# Designing a helical minibinder against GreA

GreA is a bacterial transcription elongation factor that helps backtracked RNA polymerase resume transcription.

The target sequence is: MSVSYLSKEGYEELEQKLNNLVKVRRREIAQQIETARAHGDLKENAEYKAAKEAQAFNEIQISELSGKLSSARILDYSTVTTDRGCIGTKVTFLDLEYNEEETYALVAEEEADFSKNKVSVSSPVGKGLVGKAVGDITEITVPAGTLKYKILKIEKAI

The binder, a 65-residue helical miniprotein, starts as: SLKEIEKIKALKFFIKILRKMVENGEKISEEEKRRIYKELIFNFPDNEEASREFKELMKEIKENQ

Predicted starting complex, target first:
């Protein structure tokens, strides 16, 4: 639906994942179905049911990933501004409740990875950081409580 | 996805272990509390069951520490 701006590396990773689902997984699952069918009793064949479920799941993943790649663009970091949090920036903020500084890159959902300090712009935290300038305080309500962050620094992620 | 399901199961299992430590009189460090909180907020921000389990753990720690 919307355009996703990805790093070059992120785009290539998604392409590789899609290629695997189409060229490798699809064929493996088709073989699993044919193997299960050779057992002869499809209505009570748990192997066949599991293979058909894997097929449906794989096709859903292919459809979703293909759609995301068709609307994806590689982000030109020379066009990224740092006056406000946006995709392609990394934001340093103070967690006012815990008195801790955190730095996260704002990325498309496809590139989100907490272990690499990459937060999706569509997540509650990401939405709270997008559009904020240095000195702004953002309050974000989630089931676990209310997050209060003060924006300290915004810079290009690369 | 299966990776996301595995991650939430691991988080819930870790909370269960910490709950057991509290029951045994062991102290939970501020770093351990902060780690679970960040995992919850950044990986599962809208998961109400995980949030409930976290809040219950914090209450138990306060009551038994």
């Amino acid at each position: 639906m919307s355009v996703s701006y990805l790093s070059k590396e992120g785009y290539e990773e998604l392409e590789q994942k899609l290629n695997n689902l189409v060229k490798v997984r699809r064929r493996e699952i088709a073989q699993q179905i044919e193997t299960a069918r050779a057992h002869g009793d499809l209505k009570e064949n748990a192997e066949y049911k599991a293979a058909k479920e894997a097929q449906a799941f794989n096709e859903i993943q292919i459809s979703e990933l293909s759609g995301k790649l068709s609307s994806a663009r590689i982000l030109d970091y020379s066009t990224v501004t740092t006056d406000r949090g946006c995709i392609g920036t990394k934001v340093t903020f103070l967690d006012l409740e815990y008195n801790e500084e955190e730095t996260y890159a704002l990325v498309a959902e496809e590139e989100a990875d907490f272990s690499k300090n990459k937060v999706s712009v569509s997540s509650p935290v990401g939405k709270g950081l997008v559009g904020k300038a240095v000195g702004d305080i953002t309050e974000i309500t989630v089931p676990a409580g209310t997050l209060k962050y003060k924006i300290l620094k915004i810079e290009k992620a690369i | 996805s299966l990776k996301e399901i595995e991650k939430i199961k691991a988080l819930k299992f870790f909370i269960k272990i910490l709950r057991k430590m509290v029951e045994n009189g062991e102290k939970i460090s501020e770093e351990e509390k902060r780690r679970i909180y960040k995992e919850l907020i950044f990986n599962f921000p809208d998961n109400e069951e995980a949030s409930r389990e976290f809040k219950e753990l914090m209450k138990e720690i306060k009551e038994n520490q």

The site on GreA is built mostly from strands and loops. An acidic stretch runs through Asp95, Glu97, Glu100 and Glu102, with Tyr98 in its loop. Beside it lies a largely nonpolar surface of Phe93, Tyr104, Phe114, Val119, Pro124, Val125, Val142, Pro143, Ala144, Leu147 and Tyr149.

Nothing here is measured in a laboratory: the structures are computed, and each effect reflects a prediction model's assessment of the interface. Every design is made from, and compared with, the best one so far, which I call the working design.

## Helix 2 and its neighbors

The first design combines I41M in helix 2 with K55V in helix 3, and it is a poorer predicted binder than the starting sequence. The model cannot place either version reliably on GreA, so there are no contacts to explain the difference. Both substitutions are dropped.

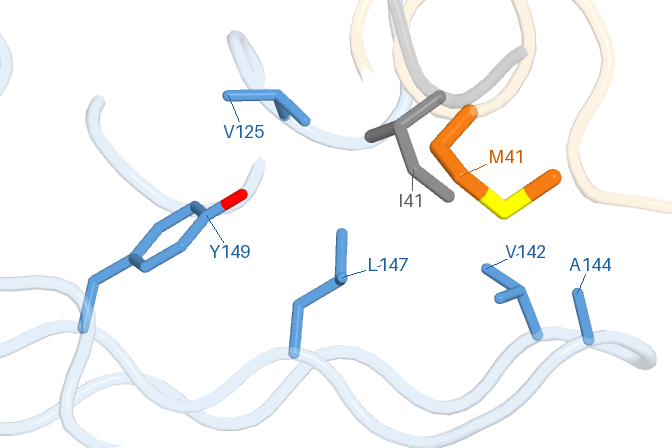
I41M near the target's Val142, Ala144 and Leu147, with the old side chain in gray, the new one in orange and target residues in blue. Here and below, any dashes link polar atoms that lie close in one sampled model; the discussion ignores those that don't recur across predictions.

With R34Y, in helix 2, predicted affinity rises sharply. The binder now settles into a defined position, where its Tyr34 lies against the target's Tyr98, Glu100 and Glu102 and hydrogen bonds to Glu102. Arginine might seem the natural partner for an acidic stretch, but tyrosine offers a rigid, flat ring along with a hydrogen bond donor, and that combination probably fits better here. This becomes the working design.

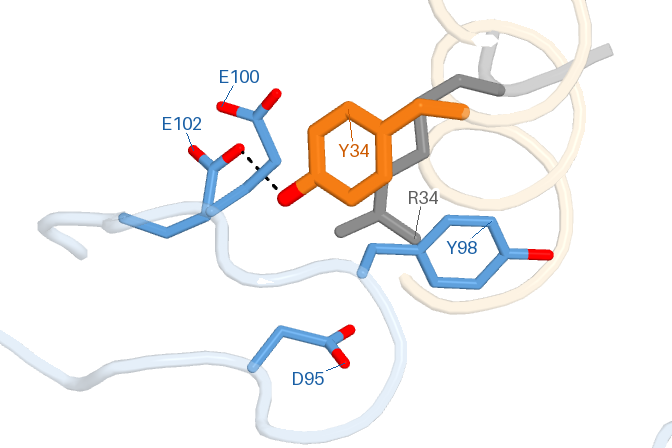
R34Y with the target's Asp95, Tyr98, Glu100 and Glu102.

Pairing K38M in helix 2 with E48K in helix 3 is strongly disfavored by the calculation. The binder's Lys38 had formed a salt bridge with the target's Glu102 and rested against Phe114, whereas its Glu48 only grazed the target's Pro143. After the change, no dependable binding mode remains. Methionine cannot replace the salt bridge, which makes position 38 the likelier cause, though the charge reversal at 48 may contribute.

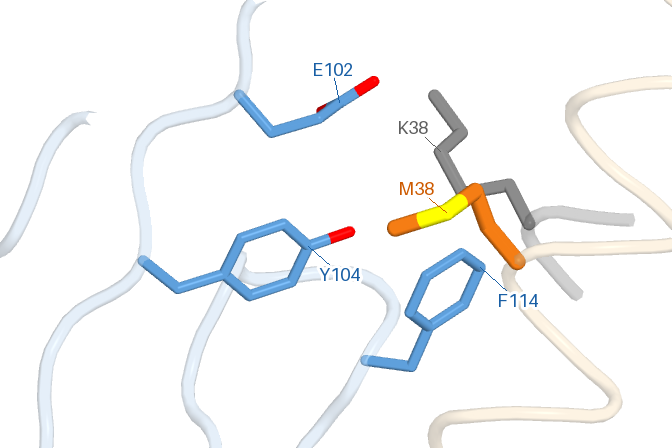
K38M with the target's Glu102, Tyr104 and Phe114.

The design carrying E30R and K33Q, both early in helix 2, is expected to be a stronger binder. Neither original residue made a persistent contact with GreA. The binder's new Arg30 hydrogen bonds to the backbone of the target's Tyr98, while its Gln33 still makes no lasting contact. Farther away, the binder's Glu48 comes to rest against the target's Pro143. Trading a negative charge for a positive one near the acidic loop is a plausible source of the gain, but the substitutions are not separated. Both enter the working design.

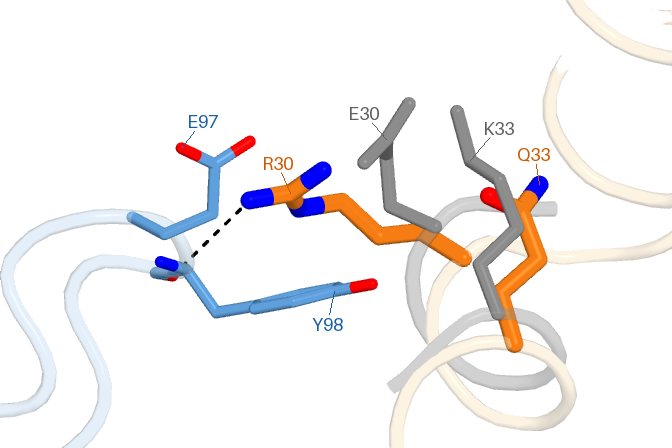
E30R and K33Q with the target's Glu97 and Tyr98.

## Position 37 and the loop after helix 2

Y37R, in the middle of helix 2, leaves predicted affinity essentially unchanged. The binder's Tyr37 hydrogen bonded to the target's Asp95 and lay against Asp95, Tyr98 and Leu147. Arginine forms salt bridges with Asp95 and Glu97 and keeps the Tyr98 contact, but gives up Leu147. Nearby, the binder's Arg30 exchanges its backbone hydrogen bond for packing against the target's Tyr98. Gains and losses appear to cancel, and the working design keeps its tyrosine.

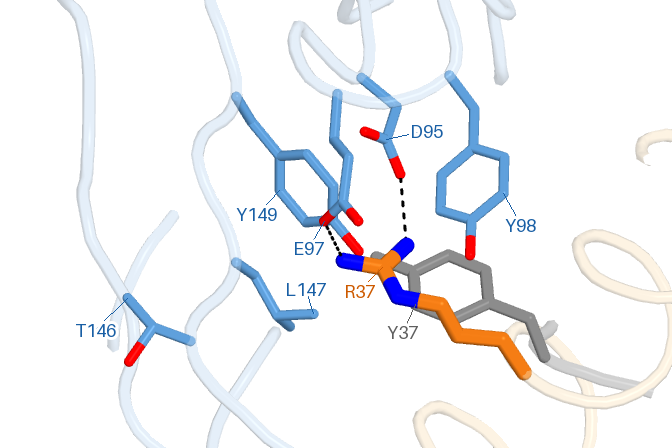
Y37R among the target's Asp95, Glu97, Tyr98 and Leu147.

Together, K38Y, D46L and E48N are predicted to diminish binding severely. The model no longer finds a convincing placement. On the binder, the substitutions remove the Lys38 salt bridge to the target's Glu102, replace the loop residue Asp46, which brushed the target's Pro124 and Pro143, and alter Glu48, which sat against Pro143. Losing the lysine again coincides with a collapse, but position 48 also changes both times, so the attribution remains tentative.

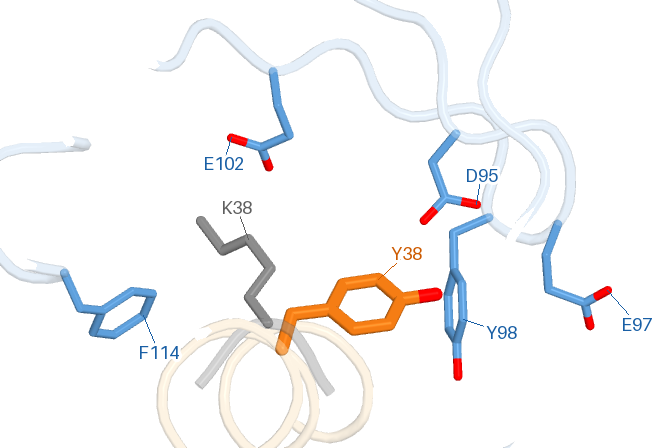
K38Y, laid onto the earlier design's pose, with the target's Glu102 and Phe114.

P45L, in the loop between helices 2 and 3, gives a much poorer predicted binder. The binder's Pro45 sat against the target's Pro124, and with leucine there the complex becomes uncertain. Since leucine is also nonpolar, hydrophobicity alone seems insufficient. Proline probably supplies both a compact contact and a backbone constraint that shapes the turn.

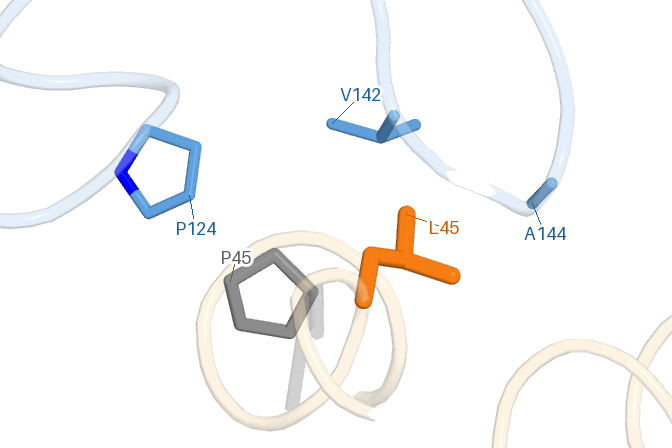
P45L with the target's Pro124, Val142 and Ala144.

Combining R35Q with Y37R makes no appreciable difference to predicted binding. Position 35 of helix 2 stays clear of GreA with either side chain, and the binder's Arg37 again pairs with the target's Asp95 and Glu97. The binder's Glu31 ends up near the like-charged Glu100 of the target, and its Lys55 loses a hydrogen bond to the backbone of the target's Pro143, with no evident net cost. Neither substitution is kept.

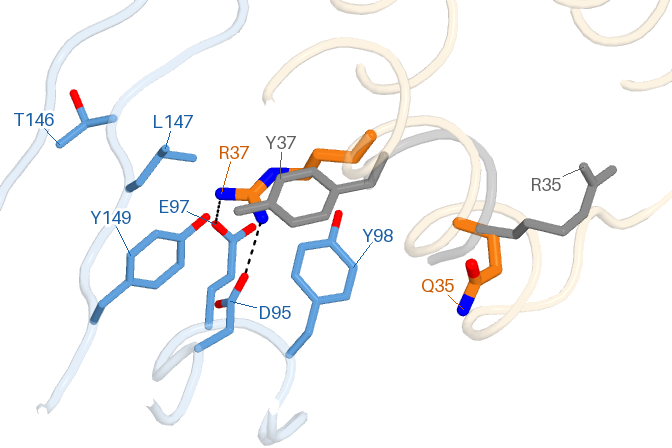
Y37R and R35Q with the target's Asp95, Glu97, Tyr98 and Leu147.

When R19Q accompanies Y37R, predicted affinity holds level. The binder's position 19, in helix 1, has no stable contact before or after, and its Arg37 makes the same salt bridges. The charge at 19 therefore seems to matter little, and the working design stands.

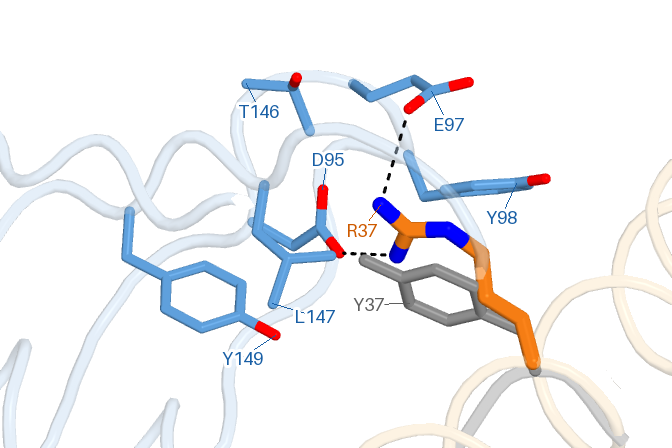
Y37R with the target's Asp95, Glu97, Tyr98 and Leu147.

With Y37E, predicted affinity falls steeply. The tyrosine's hydrogen bond and ring contacts are gone, and the binder has no trustworthy position on GreA. Glutamate would put a carboxylate beside the target's Asp95 and Glu97, so repulsion is a reasonable inference. Tyrosine and arginine can both donate a hydrogen bond to Asp95 and present a flat group to Tyr98, while glutamate is suited to neither role.

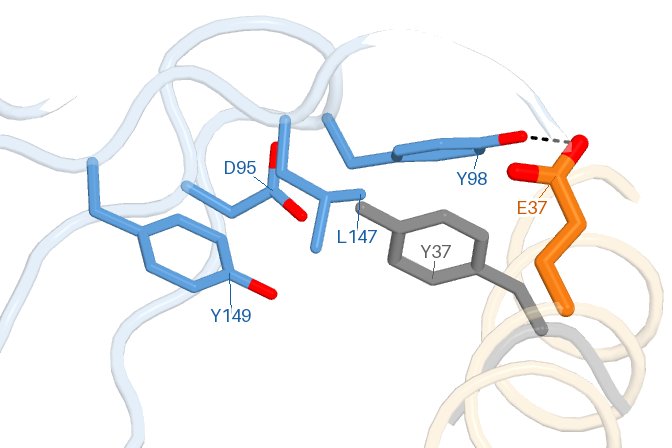
Y37E with the target's Asp95, Tyr98, Leu147 and Tyr149.

The design with Y37H and P45L is expected to be a far weaker binder. It changes the binder residues that met the target's Asp95 and Pro124, and it cannot be placed with confidence. Histidine may be too short to stand in for tyrosine, but P45L alone already causes a large drop, so we learn little about position 37.

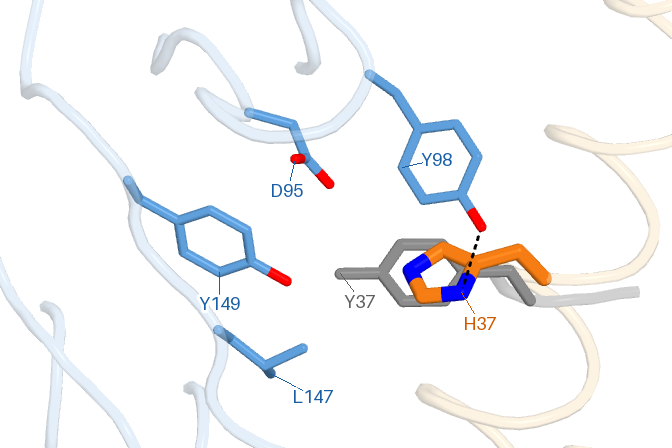
Y37H with the target's Asp95, Tyr98, Leu147 and Tyr149.

The combination of Y37R, N43L and S51G is neither favored nor disfavored by the calculation. The binder's Arg37 forms its usual salt bridges. At the end of helix 2, leucine at 43 lies against the target's Phe114 just as asparagine did. In helix 3, glycine at 51 only skims the target's Pro143 and Ala144, where serine made fuller contact. Both positions look tolerant, unless their effects offset one another. None of these substitutions is carried forward.

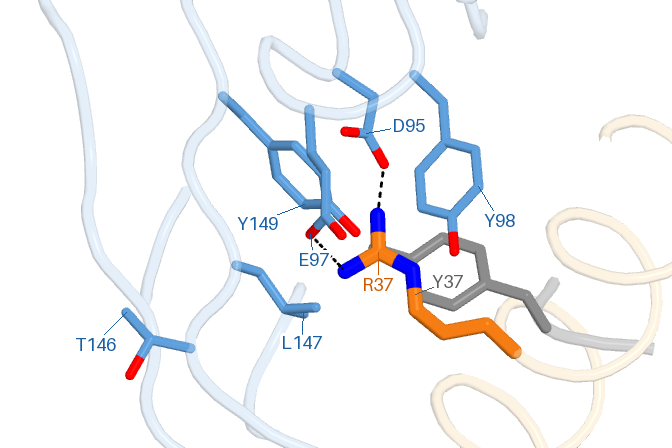
Y37R with the target's Asp95, Glu97, Tyr98 and Leu147.

D46P is predicted to diminish binding drastically. The binder's Asp46 had only glancing contact with the target's Pro124 and Pro143, too little to explain why the predicted complex loses its definition. A second proline directly after the binder's Pro45 removes a backbone NH and restricts the loop, which may distort the turn into helix 3.

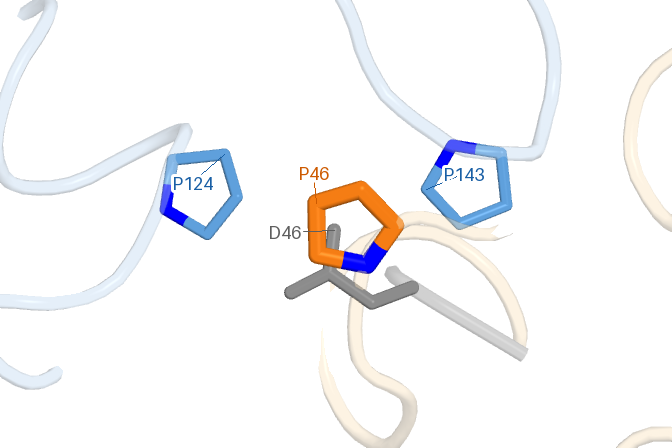
D46P with the target's Pro124 and Pro143.

## The nonpolar surface and the acidic loop

Y37R, I41V and D46E together make a better predicted binder. The binder's Arg37 now holds its salt bridges to the target's Asp95 and Glu97 while also reaching Tyr98 and Leu147. Its Val41, although smaller than isoleucine, touches the target's Val142 as well as Leu147, and its Leu40 meets the target's Ala144. The binder's Glu46 remains as peripheral as the aspartate was. Perhaps valine lets helix 2 seat more closely. Y37R alone has no effect, so the gain presumably needs at least one of its companions, but we cannot say which. All three join the working design.

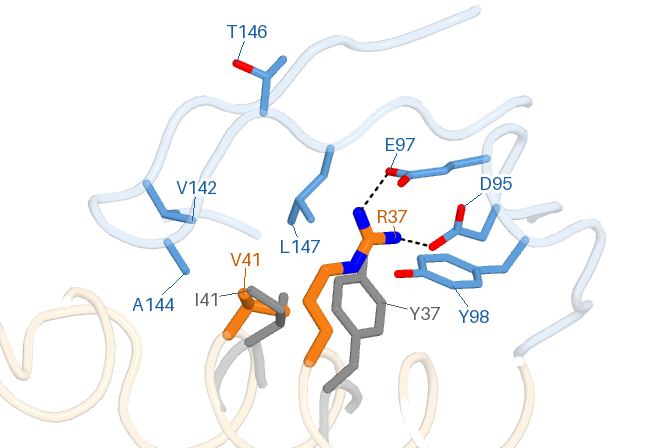
Y37R and I41V with the target's Asp95, Glu97, Tyr98, Val142 and Leu147.

With F14L, L40V and S51G, predicted affinity stays about where it was. The binder's position 14, in helix 1, is outside the interface in both versions. Its Val40 retains only a light touch on the target's Ala144, and its Gly51 likewise on Pro143 and Ala144. The contacts of the binder's Arg37 with the target's Leu147, and of its Val41 with Val142, also disappear. That they go without a penalty cautions against crediting them for the preceding gain. The working design is unchanged.

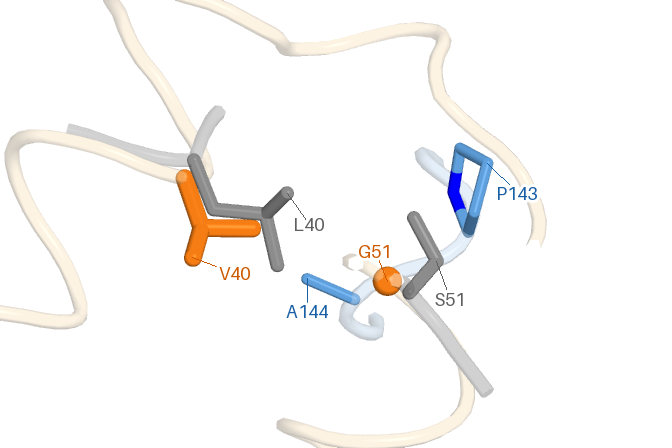
S51G and L40V with the target's Pro143 and Ala144.

R30N with Y34K yields a much poorer predicted binder. The binder's Arg30 had been hydrogen bonding to the backbone of the target's Glu97 and leaning on Tyr98, and the shorter asparagine makes no steady contact. Lysine at 34 still touches the target's Tyr98 and forms a salt bridge with Glu100, but loses the tyrosine's contact with Asp95 and its hydrogen bond to Glu102. Farther along, the binder's Phe42 parts from the target's Phe93. Either substitution could be responsible, although the result fits the earlier preference for tyrosine over a positive side chain at 34.

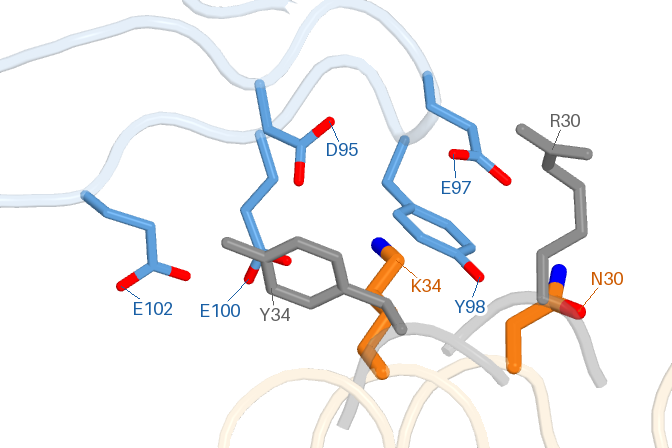
Y34K and R30N with the target's Asp95, Glu97, Tyr98, Glu100 and Glu102.

## What GreA asks of a binder

The best design overall carries E30R, K33Q, R34Y, Y37R, I41V and D46E. It is expected to be a far stronger binder than the starting sequence, and its interface is predicted with confidence.

Its sequence is: SLKEIEKIKALKFFIKILRKMVENGEKISREEQYRIRKELVFNFPENEEASREFKELMKEIKENQ

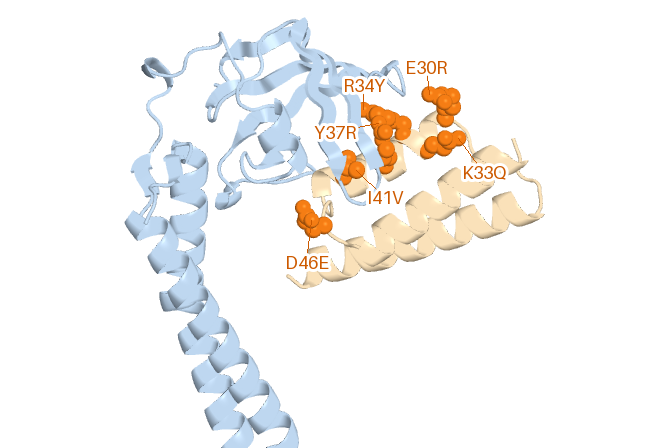
The final complex, with GreA in pale blue, the binder in pale orange and the side chains that differ from the start as orange spheres.

The predictions favor a helix with hydrogen bond donors and positive charge facing the target's acidic stretch, followed by nonpolar residues. The clearest preference is for tyrosine at binder position 34, against the target's Tyr98 and Glu102. Position 37 takes arginine or tyrosine toward the target's Asp95. Arginine at 30 and lysine at 38 also appear valuable, though neither is tested alone.

On the nonpolar side, the binder's Val41 meets the target's Val142 and Leu147. Its Phe42, never substituted, nestles among the target's Phe93, Tyr104, Phe114, Val119, Val125 and Tyr149. The calculation favors keeping the binder's Pro45 against the target's Pro124, while binder positions 14, 19, 35, 40, 43 and 51 seem to tolerate the substitutions tried.

The predictions argue against a negative charge at binder position 37, leucine at 45 and proline at 46. Nor do they reward salt bridges for their own sake: the favored side chains combine a polar partner for GreA's carboxylates with a shape that fits the surface around them.